Target, tail assembly chaperone: MVRTITVDGKEVTFRASAAIPRMYRMKFRRDIMQDMREIDQATRGRSIPPRLLEAFENMAFLMAKHADPKGVPDTVEAWLDGFETFSIYEIFPIIAELWAVNMETVADSKKKFAAANGK

Starting nanobody, numbered sequentially along its chain: QVQLVESGGGLVQAGGSLRLSCAASGSVFNIFVMGWYRQAPGKQREVVATSIFTFNKKYADSVKGRFTISRDNDKNTVDLQMNNLKPEDTADYYCRAVRMDGDDDPEDYWGQGTQVTVSS

Computed backbone of the complex, before any changes:
């Protein structure tokens, strides 16, 4: 699943796939689902802890790098340096939706395959 | 394992309102999508509304402006407020939750359904 949006006047493409959870764990040593849940809860609160801002940035970077391996720099820091503003409130819903739609498609395909084969 | 229990269905006149509620229990920690689907007799099950966590909500075109999904992660519930109901909204309404644990493939769970009948 691929989505292009405008971030800080620049077009940025994000890609989600079944590989993202493993890539996130291997690169950042964290669980992507736990981090997404905590970010969601924090964005409804008064402030967002720095560790969750970092988690958000890592997710966005991973999905951008996954979409454009040659165009996105090798580090989160180098990538973020290209933006003057990088809003969690604007960007996180988009990457979370992209992720969720991809995972719902996998779940639906598994169920349809089982039904077609008699279970 | 996740269990989903719907409530709030019933008979209502066209133009009326109903509120459906779905409570999730069991291994609810890693649920990231909750939503409402419906199936009218002789038709395929279709999406009505979904909530990715609590902030990202999507609606079928046929219900936009009339239905509102709301989610409470503290109570592990998802509600569907249905206003200005039409006879074509008559269906069995199902709650769905999608859960993922670590690197595992996502699993979905369904409630038993609740019947909504809209009379003209």
């Amino acid at each position: 699943m691929v989505r292009t949006i405008t971030v800080d006047g620049k077009e940025v493409t994000f890609r989600a796939s079944a590989a993202i959870p493993r890539m996130y764990r291997m690169k950042f040593r964290r669980d992507i689902m736990q981090d997404m849940r905590e970010i969601d809860q924090a964005t409804r609160g008064r402030s967002i802890p720095p560790r969750l801002l970092e988690a958000f940035e890592n997710m966005a970077f991973l999905m951008a790098k996954h979409a454009d391996p040659k165009g996105v720099p090798d580090t989160v820091e180098a990538w973020l340096d290209g933006f003057e503003t990088f809003s969690i409130y604007e960007i996180f819903p988009i990457i979370a939706e992209l992720w969720a739609v991809n995972m719902e498609t996998v779940a639906d395909s598994k169920k349809k395959f089982a039904a077609a084969n008699g279970k | 394992q996740v269990q989903l229990v719907e409530s709030g269905g019933g008979l209502v006149q066209a133009g009326g309102s109903l509120r459906l509620s779905c409570a999730a229990s069991g291994s609810v920690f890693n649920i990231f999508v909750m939503g409402w689907y419906r199936q009218a007799p002789g038709k395929q099950r279709e999406v009505v509304a979904t909530s990715i966590f609590t902030f990202n909500k999507k609606y079928a075109d046929s219900v936009k402006g009339r239905f509102t999904i709301s989610r409470d992660n503290d109570k592990n519930t998802v509600d569907l407020q249905m206003n200005n109901l039409k006879p074509e909204d008559t269906a069995d309404y199902y709650c769905r939750a999608v859960r993922m644990d670590g690197d595992d493939d996502p699993e979905d769970y369904w409630g038993q359904g609740t019947q909504v009948t809209v009379s003209s």

Every structure and binding outcome described here comes from computation, not from experiment.

## Two valines

Problem: What do V33L in the binder's CDR1 and V98L in its CDR3 do?

Solution: The candidate scores above the start and becomes the parent. The start has no reliably modelled binding position, whereas both leucines now rest against target Glu104, and Leu98 also reaches target Ala107. Longer nonpolar side chains may fill this space better, though neither replacement is tested alone.

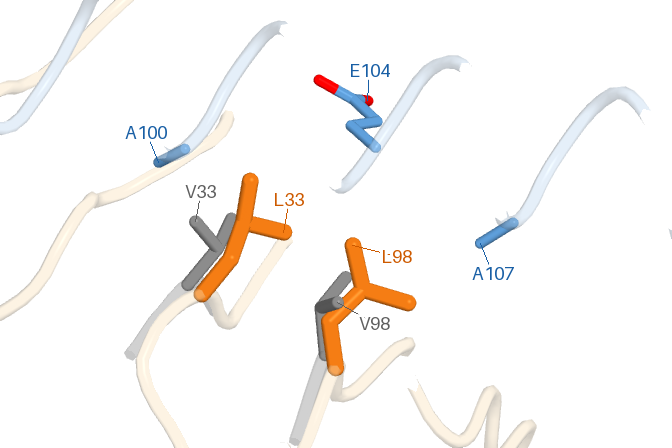
V33L and V98L near target Ala100, Glu104 and Ala107, with old side chains gray, new ones orange and target residues blue. These views use one predicted model apiece and draw its polar contacts as dashes; only those that persist from model to model count as bonds in the text.

## Positions 29 and 54

Problem: How does F29T in CDR1 fare together with T54S in CDR2?

Solution: Predicted binding is improved, and both carry forward. Binder position 29 gives up its contacts with target Gln34 and Arg37. Binder Ser54 loses threonine's packing but keeps the hydrogen bonds to target Asp40 and Arg44, suggesting that the methyl group is dispensable. These contacts do not explain the gain.

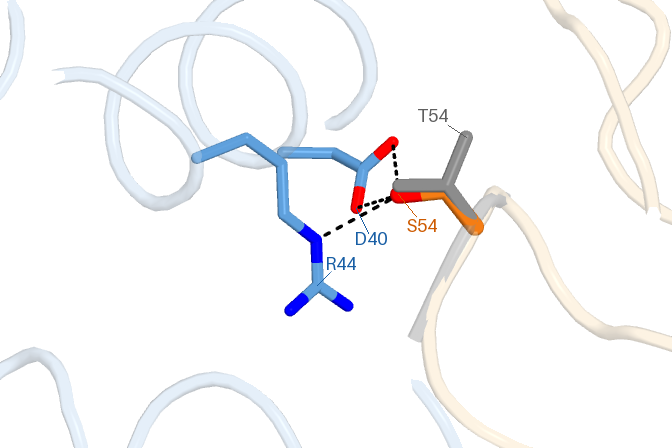
T54S beside target Asp40 and Arg44.

## Asparagine 30

Problem: What follows from N30V alone in CDR1?

Solution: It ranks worse, and the parent stays. Binder Asn30 lies against target Met33, while valine finds no lasting partner, although binder Thr29 gains a backbone hydrogen bond to target Arg37. A more hydrophobic side chain does not necessarily pack better.

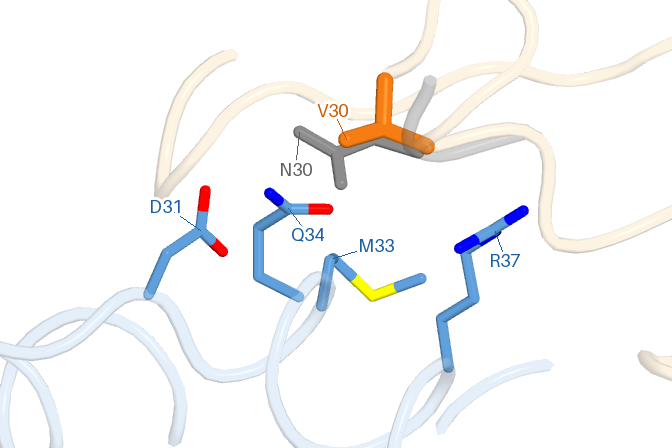
N30V near target Met33, Gln34 and Arg37.

## Positions 96 and 106

Problem: What happens when CDR3 takes R96I and P106Y?

Solution: The candidate scores far below the parent and is dropped. Binder Arg96 forms salt bridges with target Glu104 and Asp108, and binder Pro106 fits against target Met103, Val106 and Ala107. With both replaced, no dependable complex emerges. Lost charge pairing, tyrosine's bulk or both could be responsible.

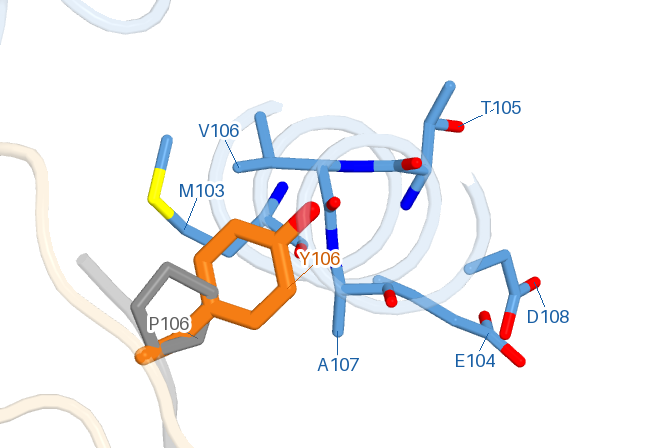
P106Y laid onto the parent's pose, near target Met103, Val106 and Ala107.

## Positions 32 and 103

Problem: How do F32G in CDR1 and D103R in CDR3 compare with the parent?

Solution: The pair is predicted to weaken binding and is not kept. Glycine loses the contacts of binder Phe32 with a hydrophobic patch of target Met33, Trp99, Ala100 and Met103. At binder position 103, a salt bridge to target Arg25 becomes a close approach of positive charges. Either could be costly.

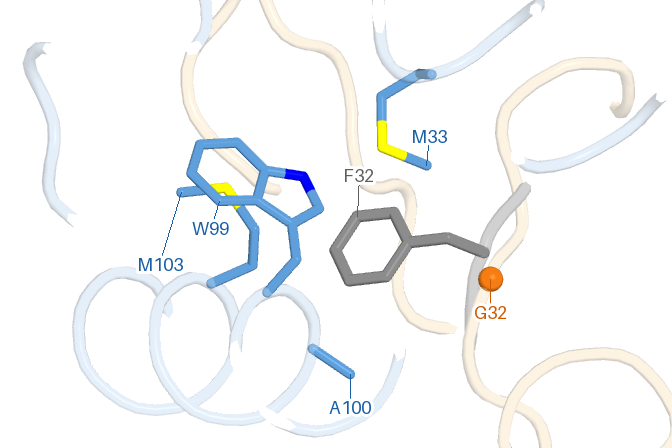
F32G facing target Met33, Trp99, Ala100 and Met103.

## Positions 32 and 52

Problem: What about F32S in CDR1 with I52L in CDR2?

Solution: Predicted binding is sharply reduced, so the parent stands. The candidate cannot be placed with confidence. Small, polar serine probably cannot cover the patch under binder Phe32, and leucine's different branching may disturb the fit of binder Ile52 against target Glu97 and Ala100.

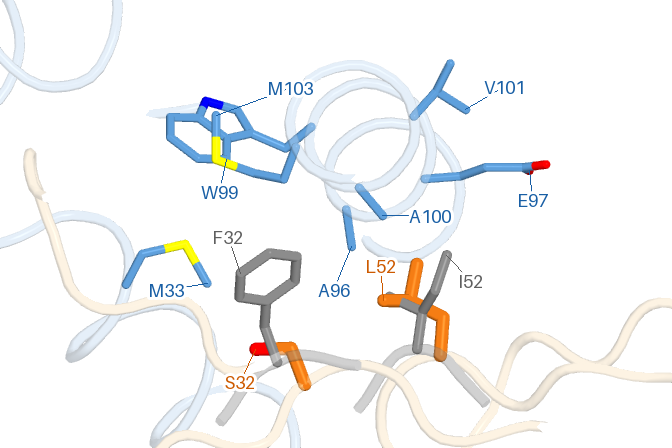
F32S and I52L near target Met33, Glu97, Trp99 and Ala100.

## Positions 32 and 53

Problem: What is the effect of F32M in CDR1 plus F53L in CDR2?

Solution: This candidate ranks far worse and is discarded. In the parent, binder Phe53 touches target Met33, Met36, Arg37, Asp40 and Ala96, adjoining the patch under binder Phe32. Both replacements remain hydrophobic, yet the modelled placement becomes uncertain, suggesting that ring shape matters at one or both sites.

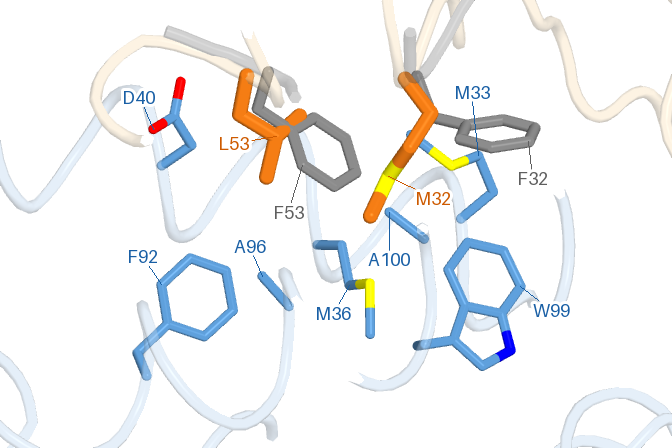
F32M and F53L near target Met33, Met36, Ala96 and Trp99.

## Lysine 57

Problem: Where does K57T in CDR2 rank?

Solution: It ranks better and becomes the parent. Binder Lys57 has no stable target contact, and threonine only grazes target Glu97. Elsewhere, binder Phe53, Asp103 and Asp108 gain packing against target Trp99, Arg25 and Ala107, respectively, while binder Asn30 and Asn56 lose contacts. The benefit may be indirect, through a shift in how the loops sit.

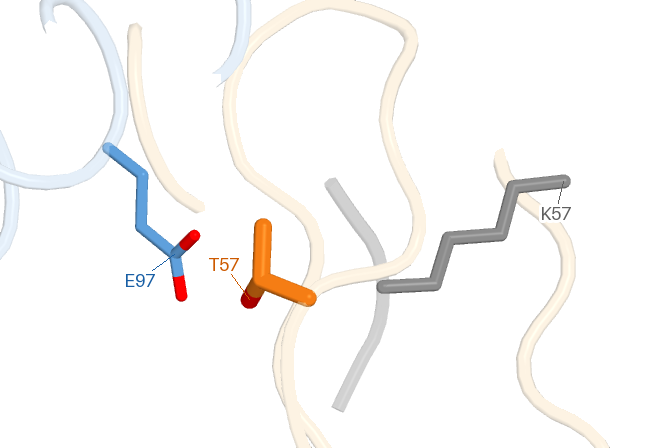
K57T beside target Glu97.

## Phenylalanine 32

Problem: What does F32Y, which adds a hydroxyl in CDR1, do alone?

Solution: It is predicted to weaken binding greatly and is not adopted. The snug contact of binder Phe32 with target Met33, Trp99, Ala100 and Met103 gives way to an uncertain complex. This nonpolar patch probably lacks the room or a hydrogen-bond partner for the hydroxyl.

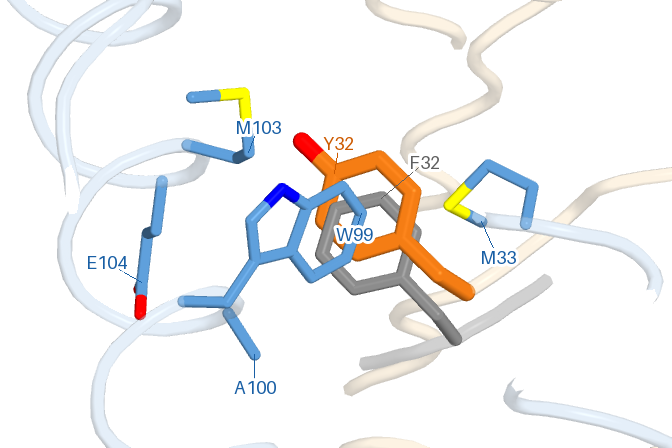
F32Y near target Met33, Trp99, Ala100 and Met103.

## Positions 32 and 98

Problem: How does the binder respond to F32R in CDR1 and L98D in CDR3?

Solution: It scores far below the parent, which remains in place. No reliable arrangement is found. In the parent's geometry, arginine would bring charge into the hydrophobic patch, and aspartate would sit where binder Leu98 meets the negative target Glu104. Both are plausibly unfavorable.

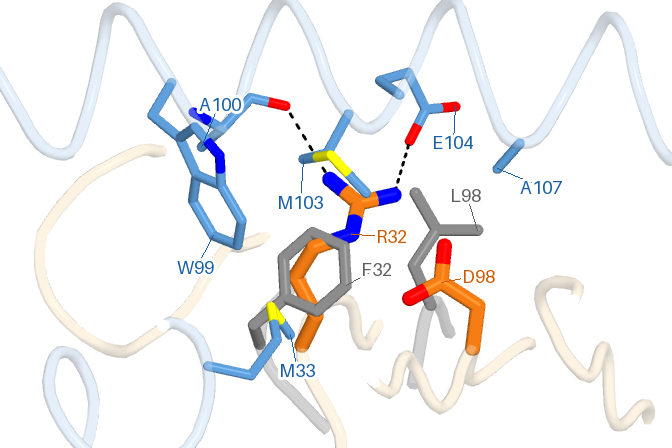
F32R and L98D near target Trp99, Met103, Glu104 and Ala107.

## Positions 52 and 103

Problem: What comes of I52H in CDR2 with D103E in CDR3?

Solution: Predicted binding is reduced, and neither is kept. Binder His52 retains isoleucine's packing and adds hydrogen bonds to target Glu97 and Glu104. However, binder Arg96 loses its salt bridge to target Glu104, and binder Glu103 lacks aspartate's bridge to target Arg25. The new bonds may not repay those losses.

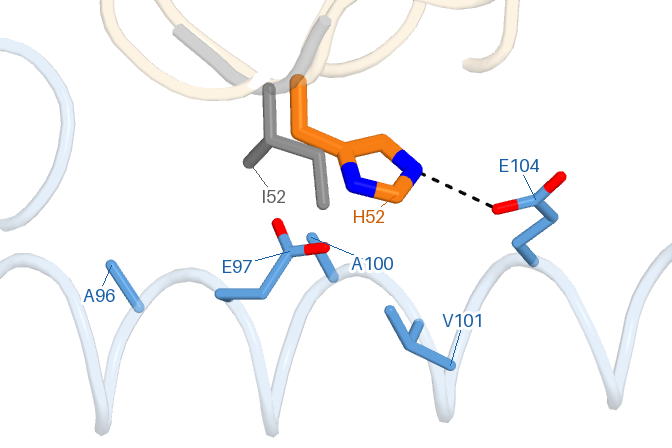
I52H near target Glu97, Ala100, Val101 and Glu104.

## Positions 98 and 102

Problem: How do L98F and G102S in CDR3 perform?

Solution: They rank far worse and are set aside. Binder Phe98 touches target Ala107 as well as Glu104, and binder Ser102 hydrogen-bonds to target Asp31, which glycine only brushes. Binder Met100 and Asp103 lose their packing against target Pro21. The larger residues may displace the loop, but the contacts do not explain so large a drop.

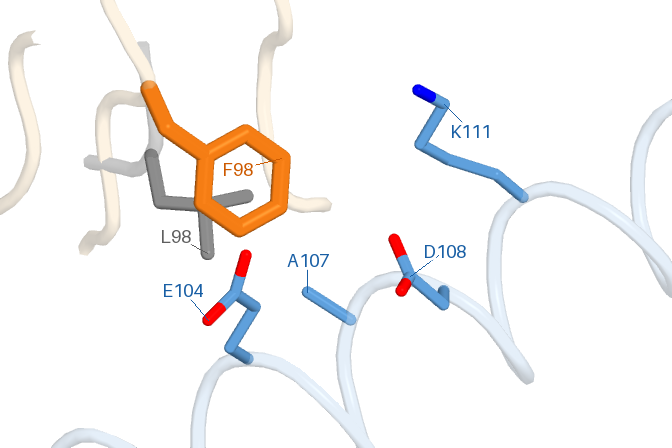
L98F near target Glu104, Ala107, Asp108 and Lys111.

## Positions 56 and 103

Problem: What results from N56S in CDR2 and D103G in CDR3?

Solution: The pair is predicted to strengthen binding and joins the parent. Unlike the asparagine, binder Ser56 packs against and hydrogen-bonds to target Glu97, and binder Lys58 gains a salt bridge to that residue. Binder Gly103 trades aspartate's packing and salt bridge for a backbone hydrogen bond to target Arg25. Better engagement of target Glu97, glycine's flexibility or both may account for the gain.

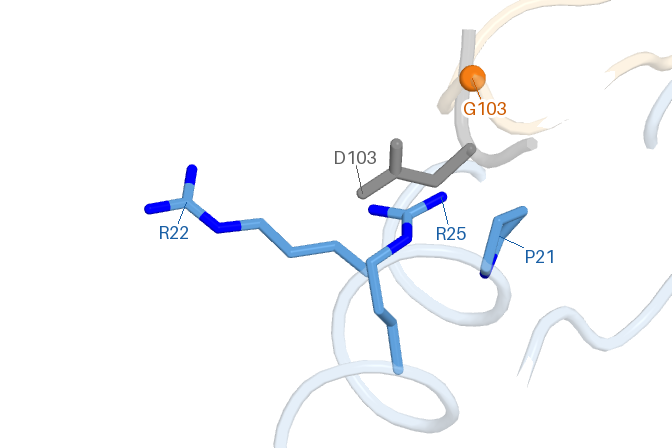
D103G near target Pro21, Arg22 and Arg25.

## Positions 55 and 96

Problem: What do F55L in CDR2 and R96L in CDR3 change?

Solution: Predicted binding is greatly reduced, and the parent is retained. Binder Phe55 spans target Asp40, Pro93 and Ala96, of which leucine keeps only Pro93. Binder Leu96 cannot form arginine's salt bridges to target Glu104 and Asp108. As with R96I, the charge appears valuable, though its effect is not isolated.

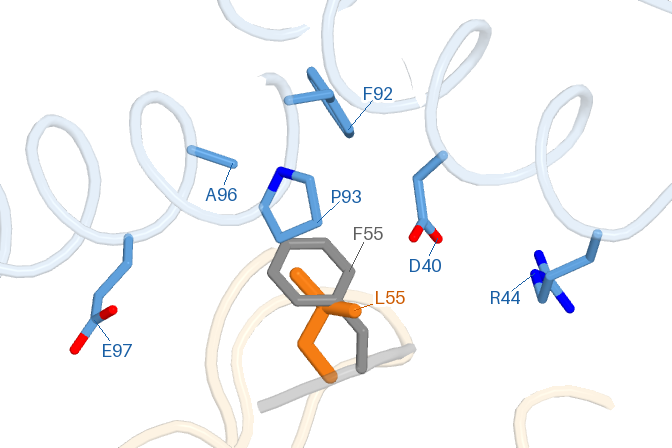
F55L near target Asp40, Pro93 and Ala96.

## Positions 53 and 55

Problem: How does CDR2 fare with F53S and F55S?

Solution: The candidate scores far below the parent and goes no further. The binder's rings cover a surface including target Met36, Pro93, Ala96 and Trp99, while the serines hardly reach the target. Binder Ser54 also loses its hydrogen bonds to target Asp40, so the rings may help position their polar neighbor.

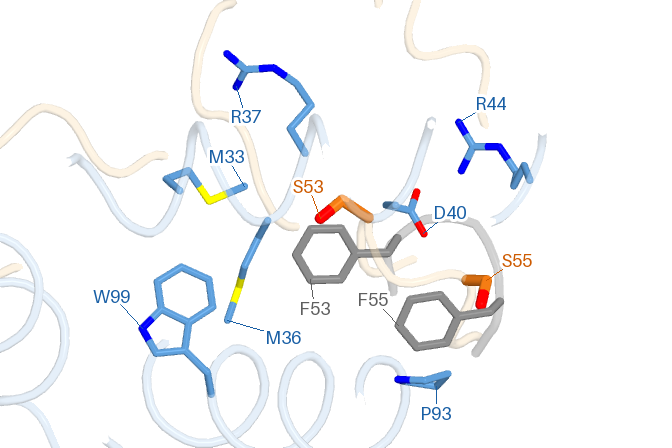
F53S and F55S near target Met36, Asp40, Pro93 and Trp99.

## Positions 33 and 53

Problem: What happens with L33P in CDR1 and F53G in CDR2?

Solution: The pair ranks far worse and is left behind. Binder Pro33 contacts target Ala100 instead of Glu104, and binder Gly53 merely skims target Asp40. Binder Phe32 also loses target Trp99 and Met103, suggesting that removing a ring, constraining the backbone or both can loosen nearby packing.

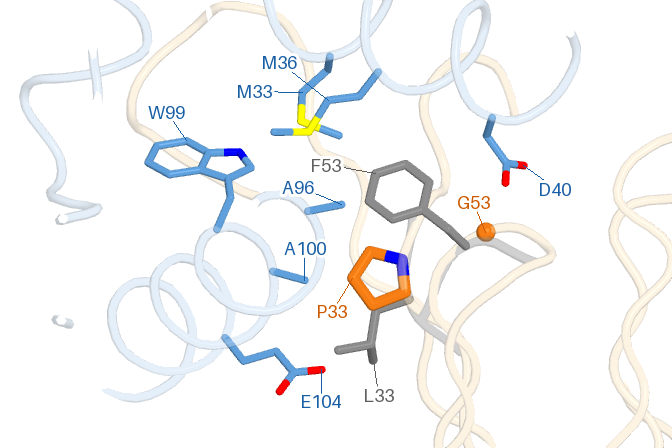
L33P and F53G near target Met36, Asp40, Ala100 and Glu104.

## Positions 55 and 108

Problem: Where do F55I in CDR2 and D108A in CDR3 leave the design?

Solution: It scores below the parent, which is kept. Binder Ala108 removes a like-charge approach to target Asp108 but scarcely contacts target Ala107. Binder Ile55 keeps target Pro93 and gains Phe92 and a backbone hydrogen bond to Asp40, but loses the ring's packing on Asp40 and Ala96. Binder Ser56 also loses its hydrogen bond to target Glu97. These losses may outweigh the relief from repulsion.

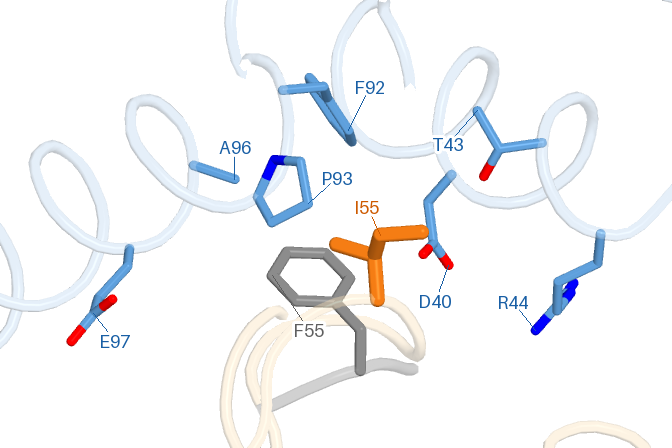
F55I near target Asp40, Phe92, Pro93 and Ala96.

## What the predictions favor

The best design carries F29T, V33L, T54S, N56S, K57T, V98L and D103G. It ranks far better than the start and has a confidently modelled interface.

Its sequence: QVQLVESGGGLVQAGGSLRLSCAASGSVTNIFLMGWYRQAPGKQREVVATSIFSFSTKYADSVKGRFTISRDNDKNTVDLQMNNLKPEDTADYYCRALRMDGGDDPEDYWGQGTQVTVSS

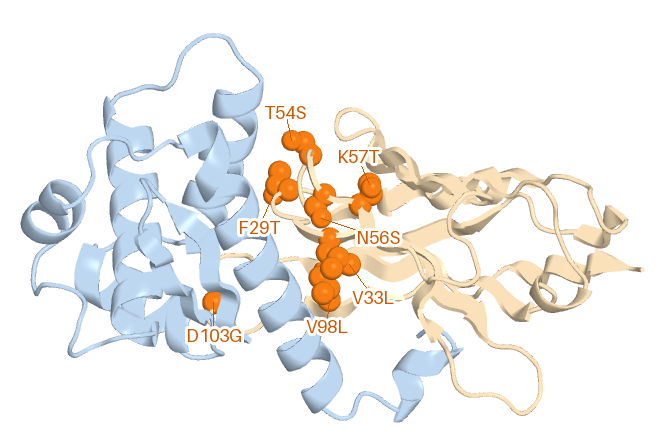
The whole final complex, with the target pale blue, the binder pale orange and side chains that differ from the start as orange spheres.

The predictions favor a core of binder phenylalanines at 32, 53 and 55, covering the target's helical surface around Met33, Met36, Pro93, Ala96, Trp99, Ala100 and Met103. Binder Leu33, Ile52, Leu98, Met100 and Pro106 extend the nonpolar packing.

Around this core, they favor matched polar partners: binder Asn30 with target Arg37, binder Ser54 with target Asp40 and Arg44, binder Ser56 and Lys58 with target Glu97, and binder Arg96 with target Glu104 and Asp108. In CDR3, glycines at 102 and 103 offer their backbone to target Arg25, while binder Asp104 and Asp105 pair with target Arg25 and Lys110.

The clearest things to avoid in the binder are tyrosine at 32 and valine at 30, each tested alone. Paired replacements also argue against shrinking the core rings, putting charge at 32 or 98, removing the charge at 96 and enlarging 98 and 102 together.